Scientist: The target is a hemophore-related protein from Kocuria: MLPAPAISEARDSPAATGGSGNSADSSDPFGGMAAVTGPLTAAETCEHIDAFRANMPGNVSNDPAGAREAVAQLRSAAPQELSGNLRGMEQVLRNFENGNNPMQAVEGKMTGLTNQCRGLANR

The starting nanobody, numbered sequentially like the target, is: EVQLVESGGGLVQPGGSLTLSCAASGFYAFLGIMAWYRQAPGKKRELVAYIILGGNTKYMKSVKGRFTISRDNAKNSVYLQMNSLRAEDTAVYYCAARNSITRTYYWGQGTLVTVSS

Backbone model:
Amino acid sequence: MLPAPAISEARDSPAATGGSGNSADSSDPFGGMAAVTGPLTAAETCEHIDAFRANMPGNVSNDPAGAREAVAQLRSAAPQELSGNLRGMEQVLRNFENGNNPMQAVEGKMTGLTNQCRGLANR
Amino acid sequence: EVQLVESGGGLVQPGGSLTLSCAASGFYAFLGIMAWYRQAPGKKRELVAYIILGGNTKYMKSVKGRFTISRDNAKNSVYLQMNSLRAEDTAVYYCAARNSITRTYYWGQGTLVTVSS
């Protein structure tokens, strides 16, 4: 938590600080957009998978633990049909982090995820 | 921690064009919705356009047909192409985004667009 909020927290009454919005004011830019809440669709999940892949191998080799945590977070919101392959991706990333897999194993699992995503796009 | 950084603001003549960019720094943030807001001096901040994952867009009435929002998910970036600019488009433009999973939201610091002869 290095950076403080841009808005000052001086001695006066609480100013608008923090990331939680209430009404339709400028504090929460999306407070009126309930339609974008809920679990991810397969299409949304696969767009995030494609973005992750586009940053490989650097994102994984530079921060394998962060890469694993990102995939775990994605799996927690993803549709059931992608959960198994996302868990497999978490596992190959953990093994890469521990020195037990080469990057080729991570790339191979990512290719499988991409192929699954293409199959889901045809539904 | 995610930080949104806007760029591309500046001085432009009426009828001109300008492209704003906003990039999320930090590790992959799963941004499901990204938006541009603007605030003219003495006015309330107002939504200009948003774009959701999957590409659906919405525009405020006064900019529809002149502005185009787009995104590059690999770069966690959103863009605003502004054409046929008018003096009333003068404002500080702010990028906003929300993580699809945690619903955490972020504001950028803003970039100034001045439309003047």

All structures and binding outcomes here are computed, not measured.

Is the A97W variant worse at binding than the starting design?

Colleague: Yes, it is predicted to be far worse. Binder Ala97, in CDR3, only grazes target Phe30, and with tryptophan there is no reliable pose. The large ring may simply not fit.

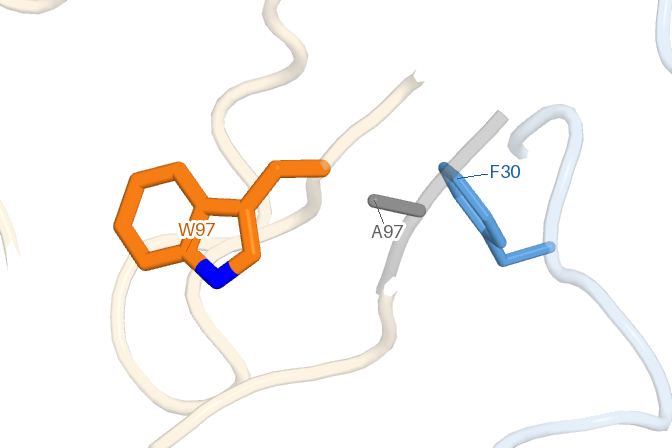
A97W beside target Phe30, with the old side chain in gray, the new one in orange and the target in blue. Dashes in these pictures mark polar contacts in a single prediction; the text goes by what most predictions agree on, which may be fewer bonds.

Scientist: Is it true that F30I binds more poorly than the starting design?

Colleague: Yes, predicted binding is weaker. The binder's own Phe30, in CDR1, rests against target His48, Ala70, Gln73 and Leu74, all in helices. The variant cannot be placed with confidence, perhaps because branched isoleucine cannot span that patch as a flat ring does.

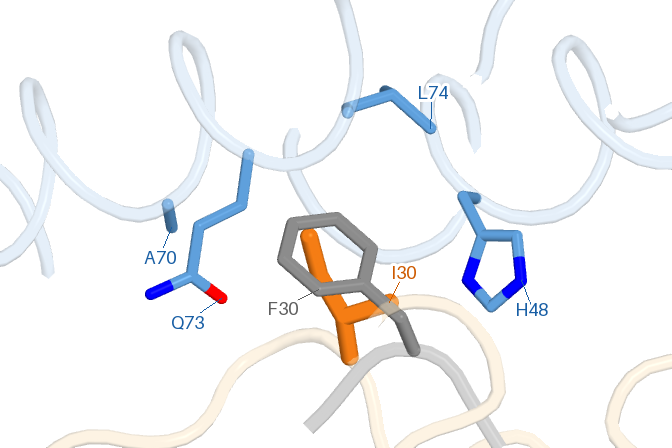
F30I with target His48, Ala70, Gln73 and Leu74.

Scientist: Does F30I+T102L leave affinity intact?

Colleague: No, predicted affinity drops. Binder Thr102, in CDR3, only brushes target Gln73, and a more hydrophobic leucine there does not make up for the missing ring. The pose is again uncertain.

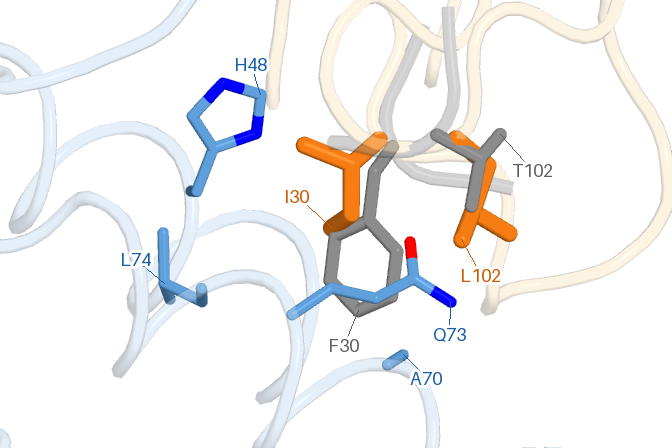
F30I+T102L with target His48, Ala70, Gln73 and Leu74.

Scientist: Is L31T worse than the incumbent, our best design so far?

Colleague: Yes, far worse in the prediction, with no dependable pose. Binder Leu31, in CDR1, hardly reaches target His48, so its contacts do not explain the loss. It may help hold the loop in shape.

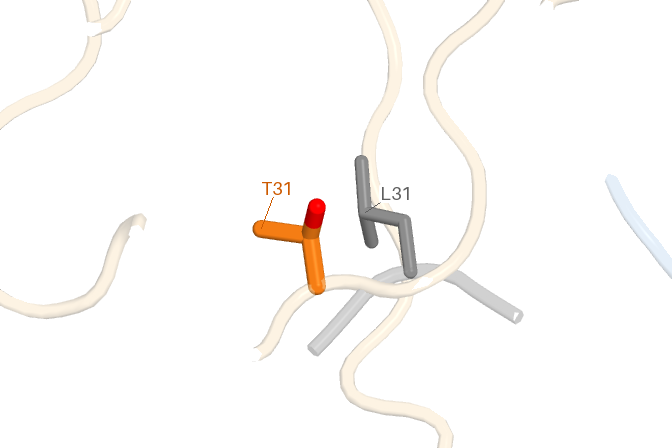
L31T, with no target residue close enough to draw.

Scientist: Would you say R98K+Y105A binds more poorly?

Colleague: No, it is predicted to bind more strongly and becomes the incumbent. In CDR3, binder Lys98 lies against target Phe30 as arginine did. Binder Tyr105 covered the target loop from Ser27 to Phe30, whereas alanine meets only Pro29. The pose shifts, and binder Phe27 gains contact with target Asn55. A smaller side chain may let the loop settle better, but neither substitution can be credited alone.

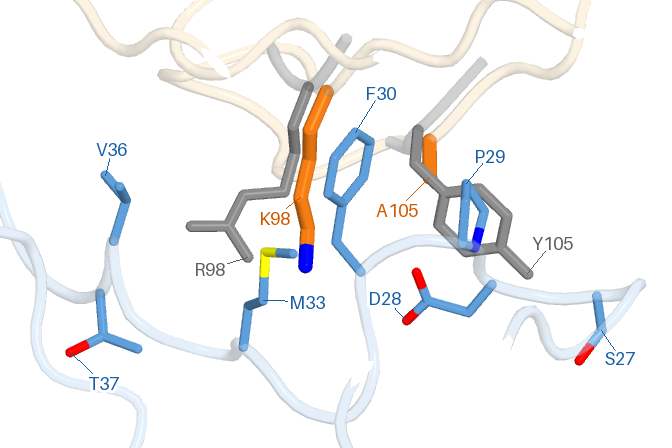
R98K+Y105A with target Ser27, Asp28, Pro29 and Phe30 among the residues shown.

Scientist: Does adding I33V+A97V preserve affinity?

Colleague: No, predicted affinity falls sharply. Binder Val33, in CDR1, keeps isoleucine's contacts with target Phe30 and Met33, and binder Val97 still just grazes that Phe30. But the pose moves, and binder Phe27, Phe30 and Arg103 lose target Asn55, Gln73 and Thr37, respectively. Small changes of shape seem to disturb packing elsewhere.

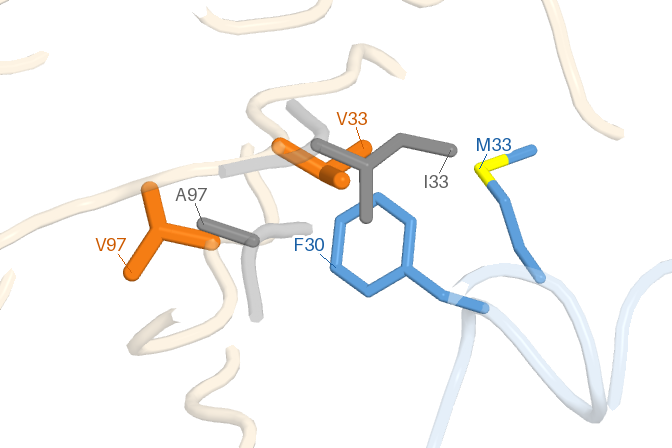
I33V+A97V with target Phe30 and Met33.

Scientist: Is Y28L a weaker binder than the incumbent?

Colleague: Yes, it is modelled as weaker. Binder Tyr28, in CDR1, touches target Phe52, Gly66, Ala67 and Ala70 and hydrogen-bonds to Asn59. Leucine keeps only Gly66 and Ala70, probably for lack of reach and a hydroxyl. In the shifted pose, binder Phe30 also loses target Gln73.

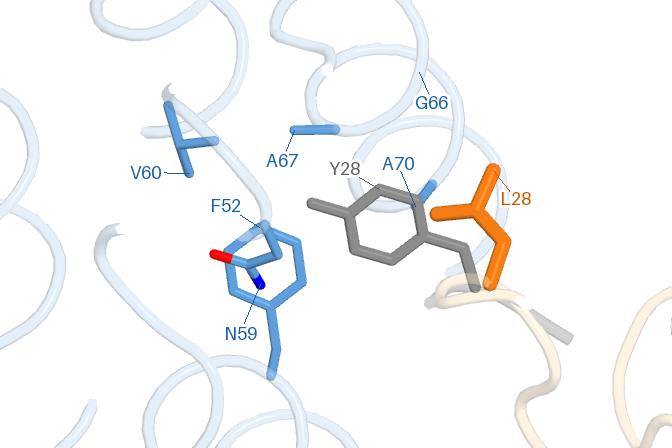
Y28L with target Phe52, Asn59, Gly66, Ala67 and Ala70.

Scientist: Should I expect poorer binding from A35F+A97I?

Colleague: Yes, predicted binding is much poorer, and no trustworthy pose emerges. Binder Ala35, in CDR1, sits against target Phe30, with binder Ala97 at that ring's edge. Larger side chains plausibly take up the room it needs, though either substitution could be responsible.

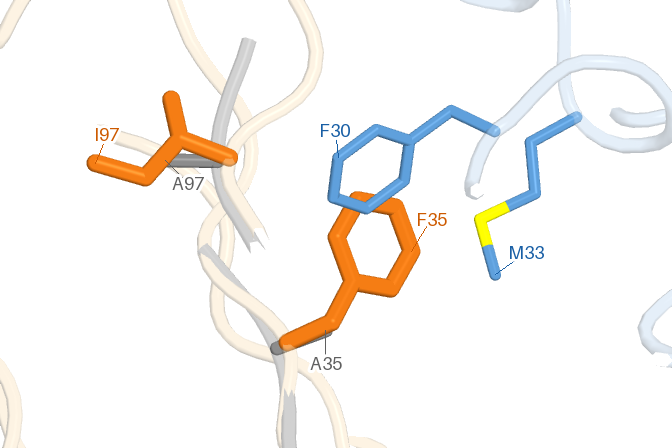
A35F+A97I laid onto the earlier design's pose, with target Phe30 and Met33.

Scientist: Does affinity hold with Y28F+L53F?

Colleague: No, computed affinity drops steeply, and the pose is unresolved. Binder Tyr28 loses the hydroxyl suited to bonding with target Asn59. Binder Leu53, in CDR2, becomes a rigid ring where it lay against target Glu44, Glu47 and His48. This step cannot separate the two effects.

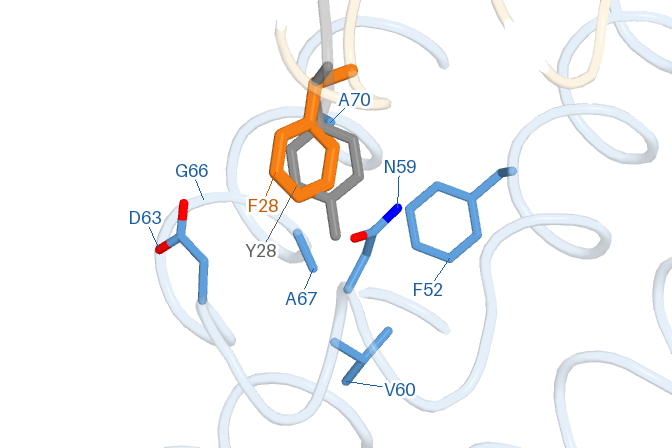
Y28F with target Phe52, Asn59, Gly66, Ala67 and Ala70 among the residues shown.

Scientist: Is F27N+F30S worse at binding?

Colleague: Yes, it is predicted to be far worse, with no convincing placement. In CDR1, binder Phe27 contacts target Asn55 and Asn59, while binder Phe30 covers the patch around target Leu74. Two small polar replacements probably give up too much buried surface.

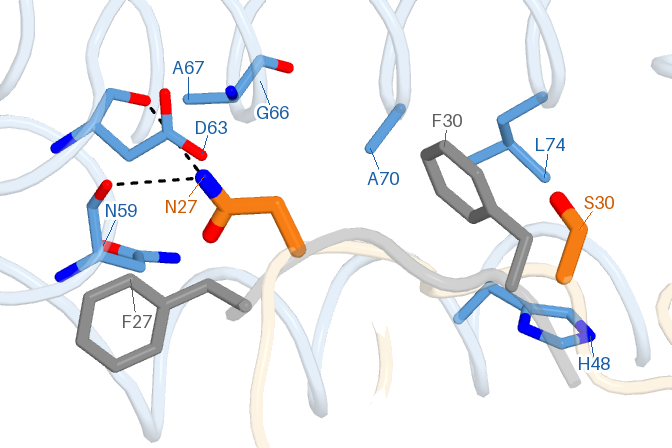
F27N+F30S with target His48, Asn59, Ala70 and Leu74 among the residues shown.

Scientist: Is it true that L53Q+N56Y binds more poorly?

Colleague: Yes, much more poorly in the prediction, and its pose is uncertain. Glutamine puts a polar amide where binder Leu53 met target Glu44, Glu47 and His48. Binder Asn56, also in CDR2, has no stable target contact, but tyrosine could disturb the loop, so the cause stays open.

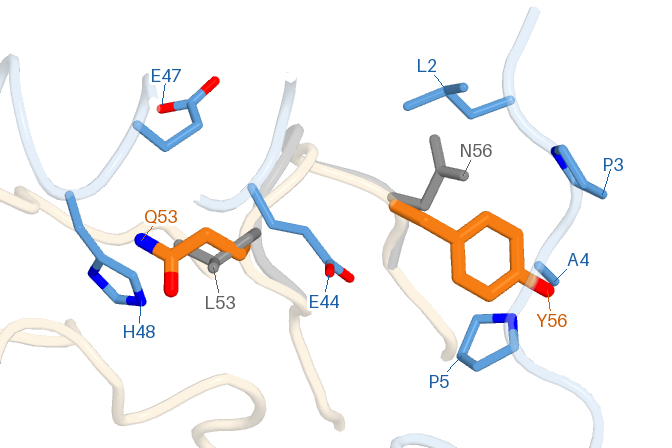
L53Q+N56Y laid onto the earlier design's pose, with target residues including Glu44, Glu47 and His48.

Scientist: Does Y50N leave affinity intact?

Colleague: No, expected affinity drops a long way. Binder Tyr50, in CDR2, leans on target Met33, whereas asparagine merely skims target Gly32. As the pose shifts, binder Ile33 and Ala35 lose target Phe30, and binder Tyr37 loses its hydrogen bond to the target Pro29 backbone. New packing by binder Tyr28 on target Asn59 and binder Trp107 on target Phe30 does not compensate. The pairing of ring and methionine may hold this target loop in place.

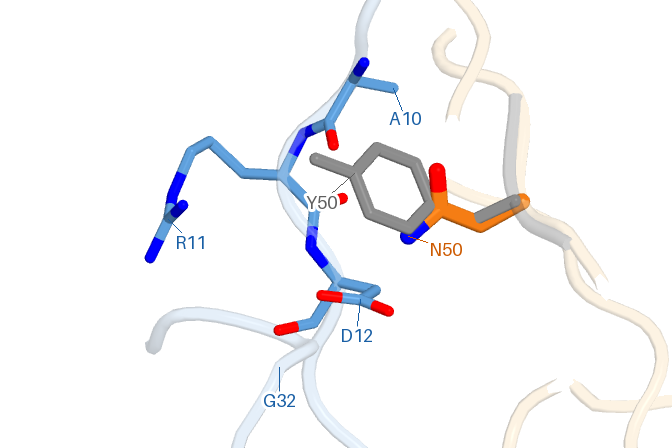
Y50N, with the old binder laid onto the new pose, near target Ala10, Arg11, Asp12 and Gly32.

Scientist: Is I52T worse at binding than the incumbent?

Colleague: No, it is predicted to be far better, and it is carried forward with R98K+Y105A. Neither isoleucine nor threonine at binder position 52 makes a lasting target contact, so direct contacts do not explain the gain. The pose shifts, and the smaller, more polar residue may change how CDR2 sits.

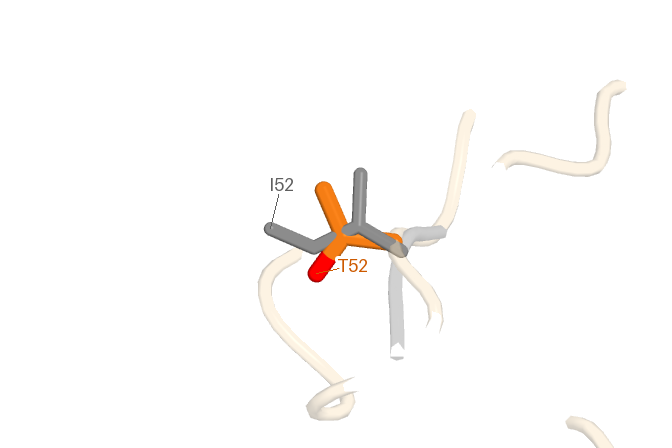
I52T, with the old binder laid onto the new pose and no target residue close enough to draw.

Scientist: Would you expect F30L to bind more poorly than this incumbent?

Colleague: Yes, the predicted loss is large. Leucine at binder position 30 keeps target His48 and Gln73 but loses Ala70 and Leu74. In the shifted pose, binder Phe27 gains target Asn59, while binder Arg103 loses its hydrogen bond to the target Gly38 backbone. As with isoleucine, being hydrophobic seems insufficient without the ring's breadth.

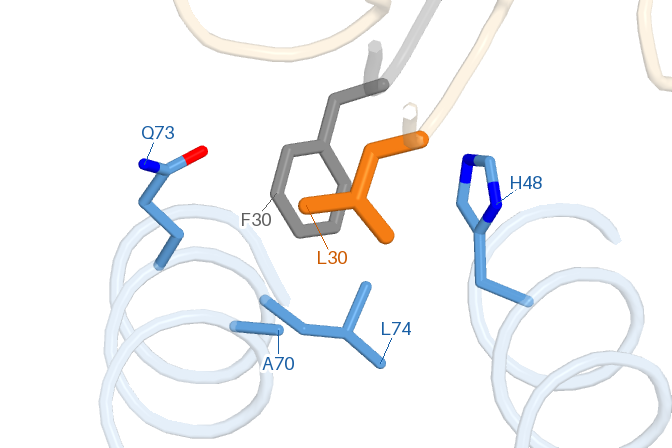
F30L with target His48, Ala70, Gln73 and Leu74.

Scientist: Does N56S preserve affinity?

Colleague: No, modelled affinity drops. Neither side chain at binder position 56 steadily touches the target. The pose moves, and binder Phe27 and Tyr37 even gain target Asn59 and Ala24, respectively, so the contacts leave this loss unexplained.

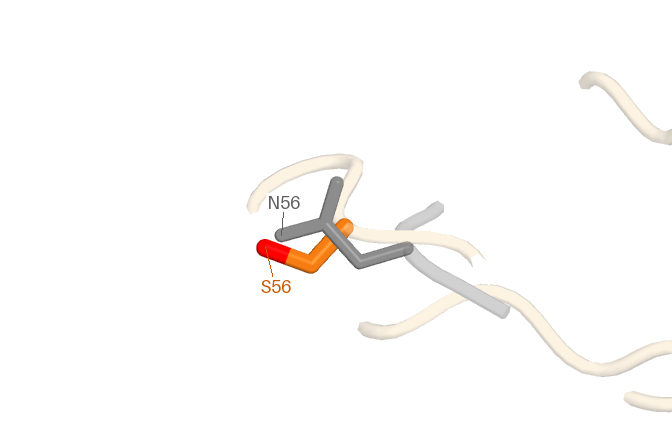
N56S, with no target residue close enough to draw.

Scientist: Is L53Y a weaker binder?

Colleague: Yes, it is predicted to be far weaker, with no reliable pose. Binder Leu53 fits against target Glu44, Glu47 and His48, which offer carbon surfaces despite being polar. Tyrosine is probably too long and rigid for that helical face.

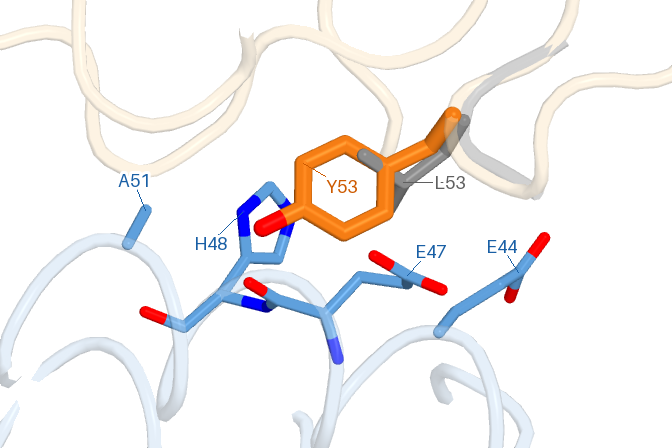
L53Y laid onto the earlier design's pose, with target Glu44, Glu47, His48 and Ala51.

Scientist: Is it true that Y28W+R103N binds more poorly?

Colleague: Yes, computed binding is much poorer, and the pose shifts. Binder Trp28 keeps tyrosine's contacts with target Phe52, Ala67 and Ala70 and adds Asn59. In CDR3, binder Arg103 hydrogen-bonds to the backbone of target Val36 and Gly38 and lies along Thr37, which the shorter asparagine scarcely reaches. Losing those bonds is a plausible cause, though R103N is not tried alone.

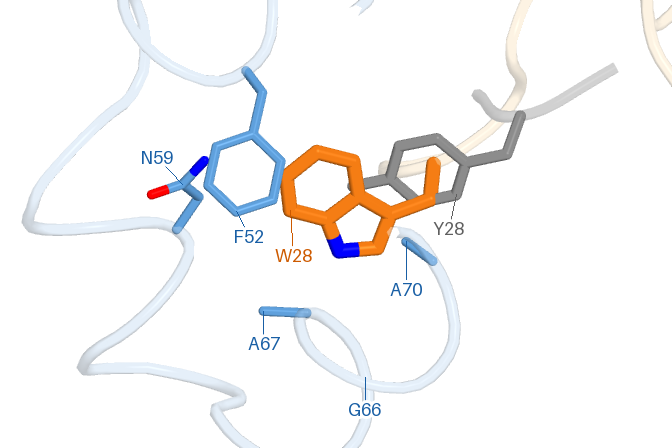
Y28W with target Phe52, Asn59, Gly66, Ala67 and Ala70.

Scientist: Does affinity hold with Y28V?

Colleague: No, predicted affinity falls. The pose shifts, and binder Val28 retains target Ala70 but loses Phe52 and Ala67. Like leucine, it seems too short to cover this patch.

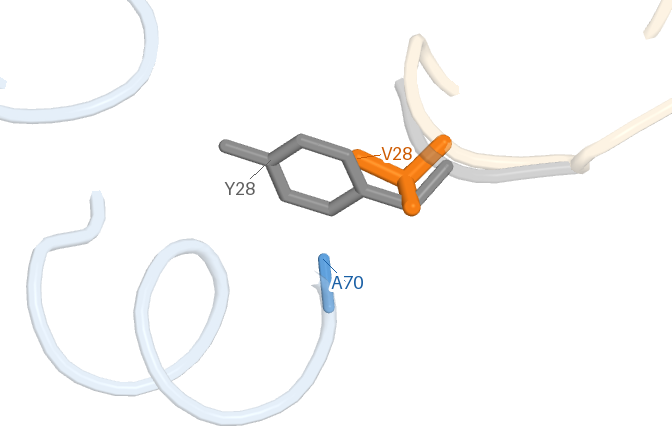
Y28V, with the old binder laid onto the new pose, beside target Ala70.

Scientist: Is Y28T+K98R worse than the incumbent?

Colleague: Yes, far worse in the prediction, and it adopts a different pose. Binder Thr28 has no stable target contact. In the incumbent, binder Lys98 forms a salt bridge with target Asp28; arginine instead hydrogen-bonds to the target Pro29 backbone, while still touching target Phe30. Both the lost ring and the lost charge pair may contribute.

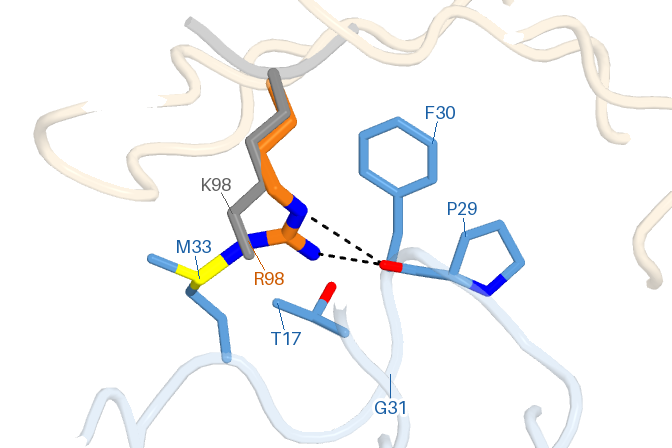
K98R, with the old binder laid onto the new pose, near target Thr17, Pro29, Phe30, Gly31 and Met33.

Scientist: Which design is best overall?

Colleague: The one carrying I52T+R98K+Y105A, which has a confidently modelled interface and is predicted to bind far better than the start: EVQLVESGGGLVQPGGSLTLSCAASGFYAFLGIMAWYRQAPGKKRELVAYITLGGNTKYMKSVKGRFTISRDNAKNSVYLQMNSLRAEDTAVYYCAAKNSITRTAYWGQGTLVTVSS

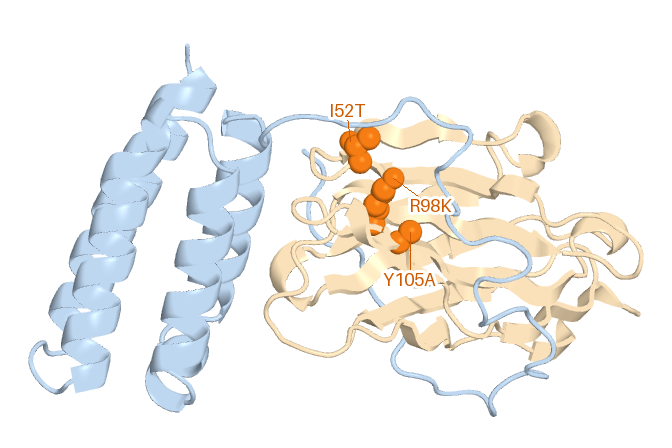
The whole final complex, with the target in pale blue, the binder in pale orange and the side chains that differ from the start as orange spheres.

Scientist: What does this target want from a binder?

Colleague: The predictions favor a close fit to both its helices and its loop from Asp28 to Gly38. On the helices, they favor binder Tyr28 and Phe30 as broad aromatic rings and Leu53 as a medium aliphatic side chain. Binder Phe27 and Ile101 add packing, though neither is tested alone.

Around target Pro29, Phe30 and Met33, they favor small binder residues at 35, 97 and 105, with Ile33, Tyr37 and the Tyr50 ring alongside. Long basic side chains, binder Lys98 and Arg103, reach target Asp28 and the loop backbone. Much of this rests on paired substitutions or contacts alone. With little or no direct contact, binder Leu31, Thr52 and Asn56 are also preferred.

The predictions argue against replacing the binder's rings at 28, 30 and 50 with smaller side chains, putting a ring at 53, or adding bulk beside target Phe30.